# Fitting a minibinder to a Streptococcus arsenical resistance operon repressor

The surface covered by this 87-residue minibinder had two parts: a helical face carrying small polar residues, a tyrosine and an arginine, and a neighbouring hairpin bearing lysines and a tryptophan. Both belong to the arsenical resistance operon repressor of Streptococcus.

Target sequence: MLDISSDLVVFKALADSNRLRILDYLKKGKSCACDLSDNLGIPQTALSYHMRILCQAKLVKSEQVGKWKHYQLNDNANEQLQSKIDKYFHSVNKLSSYQCKGV

Starting binder: GSAFEKLFVKALRAQDLDRAEKVAKKYAESEEEDEDIAEEYQEVINYFENNGIPPTKKNLKKVFKEFAEAYKEDPKLAKFFERLLAQ

Nothing was measured in a lab, so every structure and effect below is a computed prediction.

## The helical face and the hairpin

The first design combined E40Q/E43A/Y71F. Binder E40 had formed a salt bridge with target R52, and E43 had paired with target K69 and hydrogen-bonded to S48. Binder Y71 had also bonded to target S48 while resting against Y49. Compared with the starting binder, the set was predicted to reduce affinity sharply, and no reliable complex emerged. Removing so many charged and hydrogen-bonding groups was the likely cause, though no single change could be blamed.

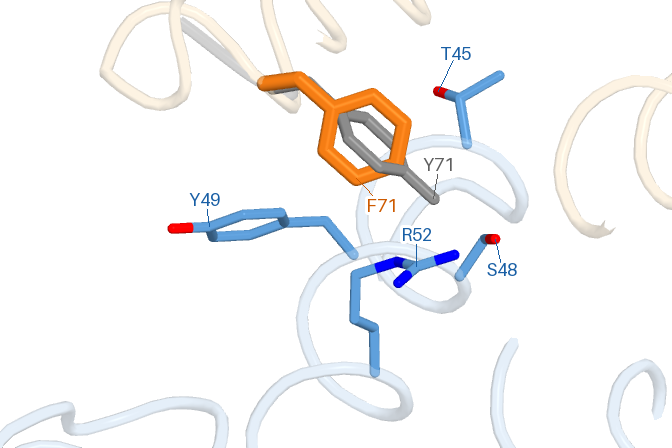
Y71F laid onto the earlier pose near target T45, S48, Y49 and R52, with the old side chain gray, the new one orange and target residues blue. Throughout, dashed lines are the polar contacts of just the one model drawn; the text follows the consensus of the predictions, so the two can differ.

Next came E39H/N50D/A70V. Binder E39 had bridged target R52 and K69, N50 had bonded to the backbone of target K67 and leaned on K67 and W68, and A70 had sat against target T45 and A46. Incorporating these changes was expected to cut affinity severely, and the binder's placement became uncertain. Lost charge pairing, a lost amide donor or crowding by valine could each have contributed.

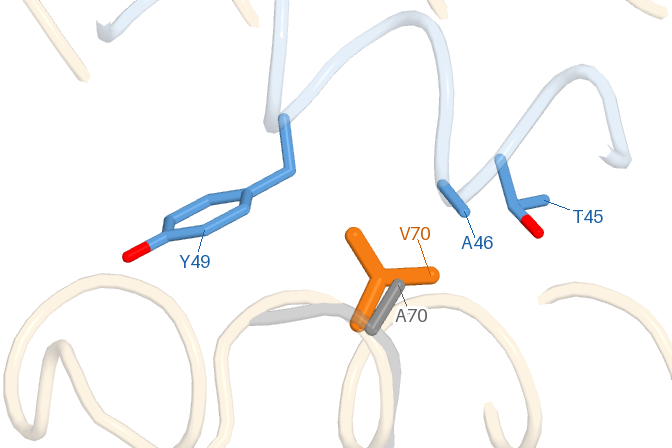
A70V overlaid on the earlier pose, beside target T45, A46 and Y49.

E49A shortened a glutamate on binder helix 3 that only grazed target K67. Introduced into the binder, it improved predicted affinity and was carried forward. The alanine packed against K67, while binder E43 stopped packing on target K69. Lysine has a long hydrocarbon stem, which a methyl group may have suited better than a glutamate that formed no salt bridge.

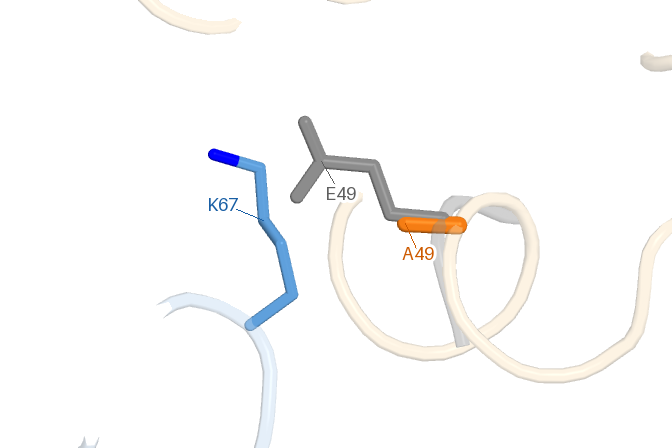
E49A beside target K67.

F67L replaced a ring on binder helix 4 that lay against target T45. Compared with the best design so far, it was predicted to weaken binding greatly. No dependable pose remained. Leucine is also hydrophobic, so the ring's size and shape probably mattered, either for covering T45 or for supporting the binder's fold.

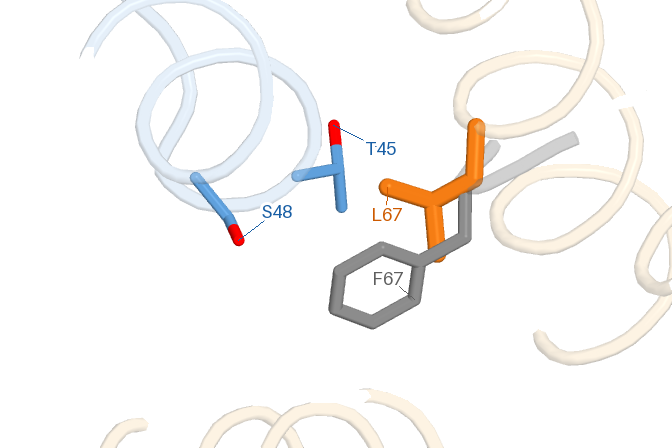
F67L near target T45 and S48.

N50L removed the binder amide that bonded to the backbone of target K67 and touched W68. Incorporating it caused a large drop in computed affinity and left the binding arrangement unresolved. A leucine side chain cannot hydrogen-bond, which suggested that this version of the binder depended on that backbone link.

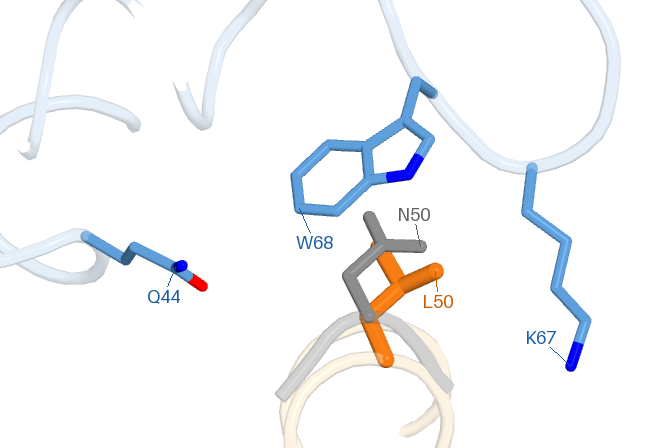
N50L with target Q44, K67 and W68.

## The outer scaffold and the contacts around target Q44 and S48

K26E/T56G/L85A altered binder helix 2, a loop and helix 5, all at positions without lasting target contact. Together they gave a higher predicted affinity, and all were kept. The new residues made no steady contact either, and binder N50 lost its bond to the target K67 backbone. The contacts did not explain the gain.

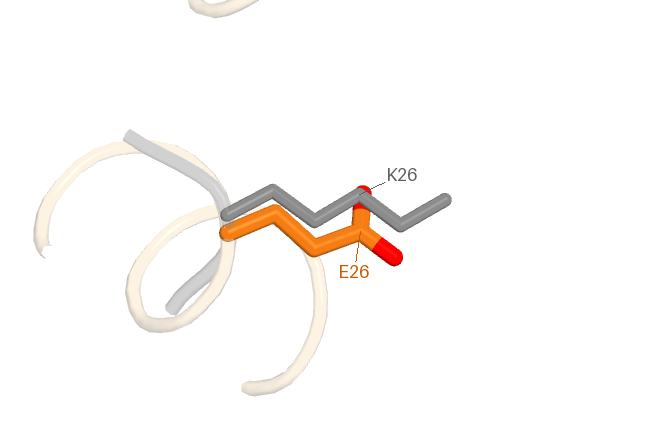
K26E, with no target residue near enough to draw.

N51L exchanged a binder asparagine that hydrogen-bonded to target Q44. Against the best design so far, it was predicted to preserve affinity, and it was not adopted. Leucine found no stable partner, so that bond appeared dispensable, perhaps because binder N50 now also reached Q44.

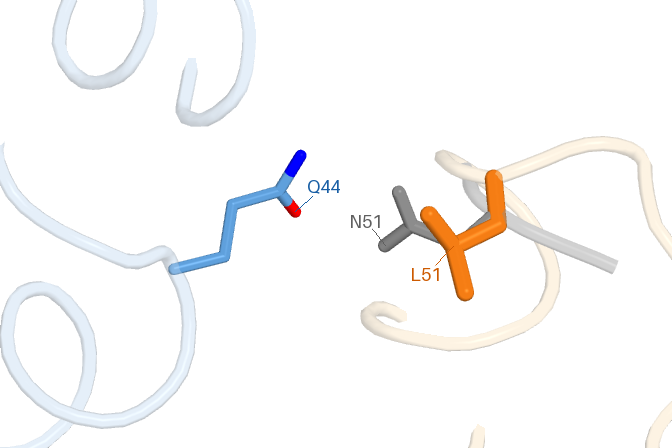
N51L next to target Q44.

N50L then returned in the updated binder, where N50 bonded to target Q44 and rested on W68. Incorporating it this time left expected affinity about the same, and asparagine stayed. Leucine nestled against target C34 and W68, and binder A70 gained contact with target T45. The contrast with the earlier N50L design may reflect what was being given up, since N50 no longer held the target K67 backbone.

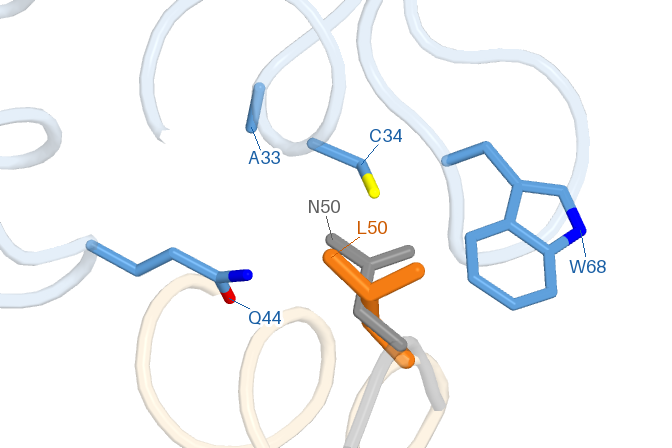
N50L among target A33, C34, Q44 and W68.

E43V took away the binder glutamate that bonded to target S48 and formed a salt bridge with K69. Introduced alone, it improved modelled affinity and was carried forward. Valine only brushed those residues, but its neighbours rearranged. Binder E39 paired with target K69 instead of R52, binder Q42 took over from N46 in bonding to target Q64, and N46 bonded to the target K67 backbone. Binder Y71 also stopped packing against target S48. The benefit plausibly came from helix 3 settling better along the hairpin.

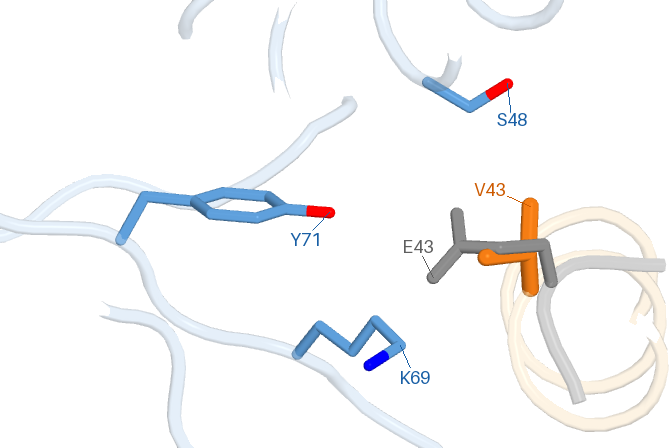
E43V with the target's S48, K69 and Y71.

K6R swapped one positive residue for another on binder helix 1, where lysine had no regular target contact. Relative to the best design so far, it was predicted to maintain affinity and was not retained. Arginine likewise stayed out of the interface, consistent with the neutral result.

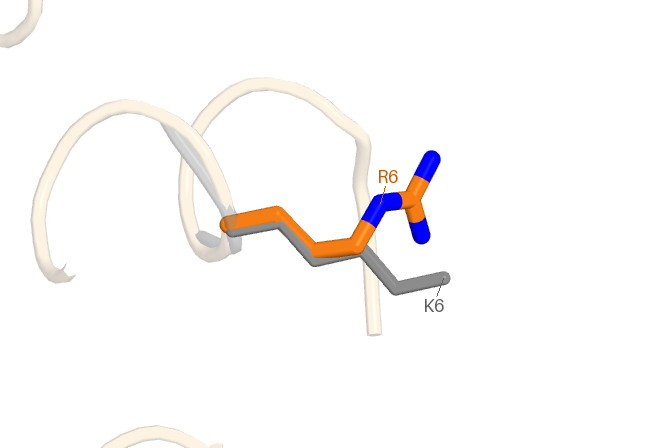
K6R, with no target residue within drawing distance.

## Around target K67, Q64 and R52

In E21K/A49E/F67H, all the original binder residues touched the target. E21 had packed against and formed a salt bridge with target K67, A49 had met target K67 and W68, and F67 had covered target T45. Incorporating the set was predicted to reduce affinity drastically, with no trustworthy pose. A lysine facing K67 could have repelled it, and the other changes made nonpolar contacts polar, but their shares could not be separated.

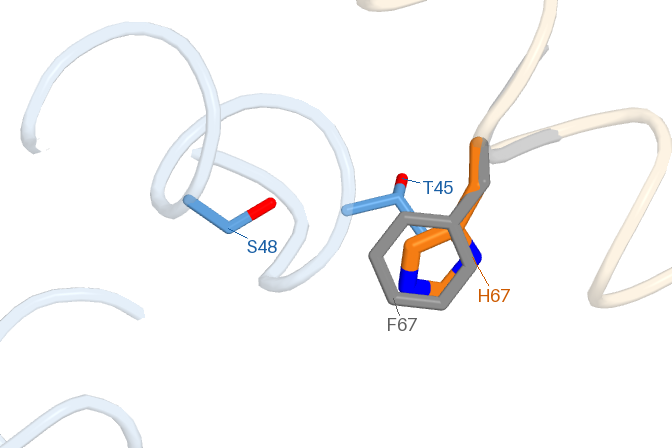
F67H superimposed on the earlier pose, near target T45 and S48.

D36E/A49V/L77E involved both ends of the site. Binder D36 and L77 had flanked target R52, with D36 forming a salt bridge, while A49 had lain against target K67 and W68. In combination, the changes gave a much poorer predicted affinity. E36 scarcely reached R52, although E77 packed and paired with it. V49 kept alanine's partners, but binder L17 and E21 no longer packed on target K67, and E39 lost its bridge to target K69. The larger side chains at 36 and 49 may have shifted the fit more than a new salt bridge could offset.

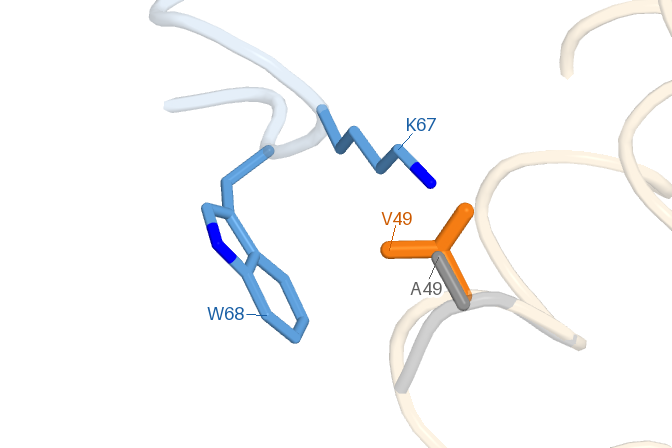
A49V against target K67 and W68.

Q42N shortened the binder amide that touched and hydrogen-bonded to target Q64. Compared with the best design so far, it was expected to preserve affinity, and glutamine remained. Asparagine kept the packing without the bond, suggesting that this bond added little.

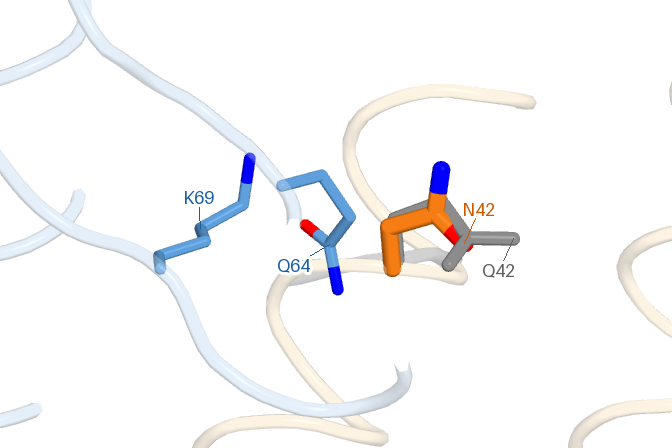
Q42N near target Q64 and K69.

K79S removed a charge from binder helix 5, at a position with no persistent target contact. Incorporating it did not appreciably alter computed affinity, and it was left out. Serine had no steady partner either, and the loss of packing between binder A70 and target T45 seemed tolerable.

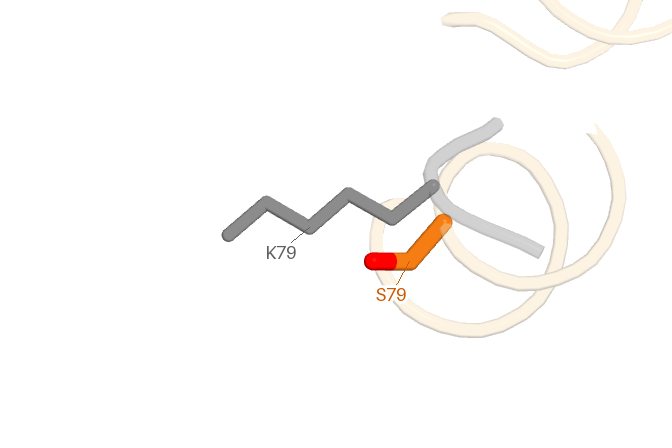
K79S, with no target residue close enough to show.

K10L/A49E/G56T changed two binder positions outside the interface, along with the alanine resting on target K67 and W68. Introduced together, they lowered predicted affinity. None of the new residues held a target contact. Target K67 also lost its packing with binder L17 and E21 and its salt bridge with D18, while binder E39 regained target R52. Glutamate at 49 was a reasonable suspect given the earlier E49A result, but this design did not isolate it.

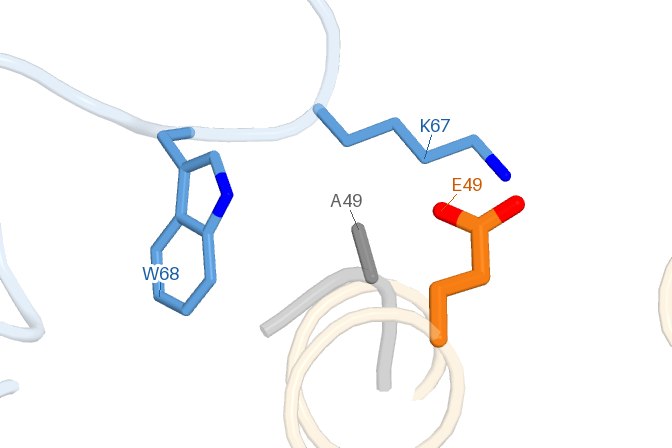
A49E beside target K67 and W68.

## The target's Y49 and R52 patch, and a binder loop

Y71V replaced the binder tyrosine that bonded to target S48 and lay against Y49. Set against the best design so far, it was predicted to reduce affinity steeply, and the binder could not be placed with confidence. Valine has neither the ring's reach nor its hydroxyl, so it probably sacrificed both interactions.

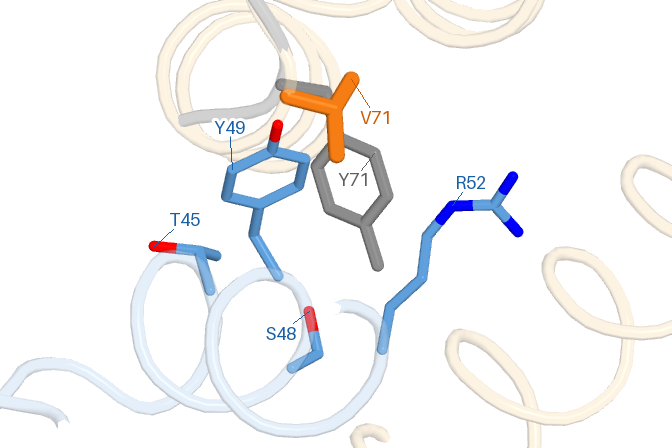
Y71V placed on the earlier pose, with target T45, S48, Y49 and R52.

E31D trimmed an acidic residue in a binder loop that had no sustained target contact. Incorporating it left modelled affinity essentially unchanged, and it was not kept. Aspartate conserved the charge and also stayed clear of the target, which likely accounted for the result.

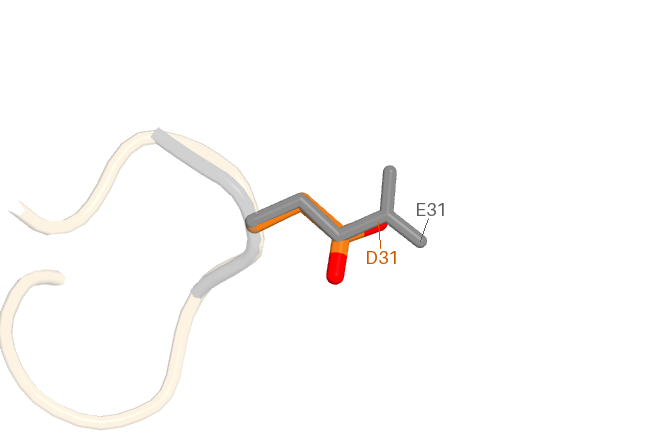
E31D, with no target residue in drawing range.

L77F enlarged the residue on binder helix 5 that leaned on target R52. Introduced into the binder, it gave a similar predicted affinity and was not carried forward. Phenylalanine still touched R52. That arginine gained a hydrogen bond to the binder D36 backbone and packing from E40, but lost its salt bridge with binder D74. Binder Y71 also regained packing on target S48. These gains and losses may have cancelled out.

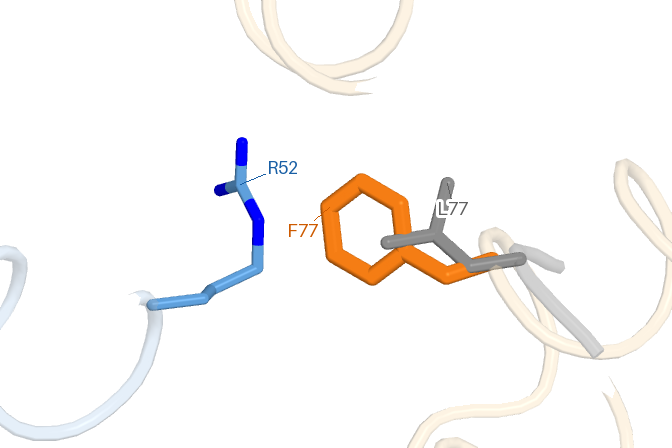
L77F alongside target R52.

## What this surface wants from a binder

The best design overall carried K26E/E43V/E49A/T56G/L85A. It had a confidently modelled interface and was predicted to bind far better than the start.

Final binder: GSAFEKLFVKALRAQDLDRAEKVAKEYAESEEEDEDIAEEYQVVINYFANNGIPPGKKNLKKVFKEFAEAYKEDPKLAKFFERLAAQ

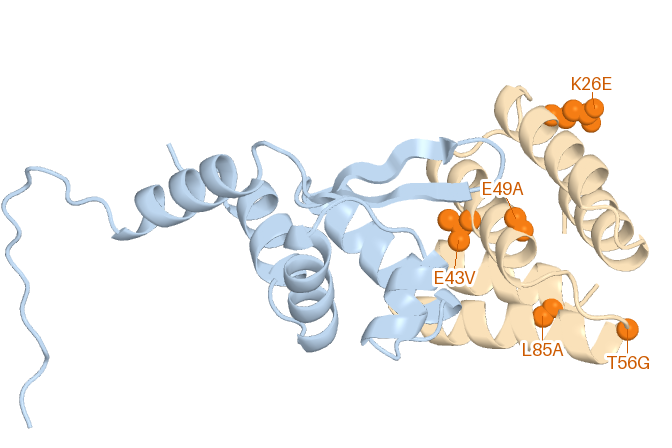
The final complex, with the target pale blue, the binder pale orange and side chains that differ from the start as orange spheres.

On the target's helical face, the predictions favored aromatic binder residues: F67 over target T45, and Y71 against target Y49 with its hydroxyl bonded to S48. Smaller aliphatic replacements at either position were very costly. Binder Y47, E66 and A70 completed the cover around target T45. Target R52 was met by the binder acids D36, E40 and D74, plus leucine or phenylalanine at 77, although the acids were never tested singly.

At the hairpin, the predictions favored a small nonpolar residue at binder 49, which joined L17, D18, E21 and I45 around target K67. They also favored valine over glutamate at binder 43, with E39 pairing with target K69 and N46 holding the target K67 backbone. The side-chain hydrogen bonds from binder Q42 and N51 looked optional, whereas N50 tolerated leucine only in a version where it no longer bonded to that backbone.

By these predictions, the things to avoid were shrinking the aromatics at binder 67 and 71, putting glutamate at 49, and stripping several polar contacts from target S48, R52 and K69 at once.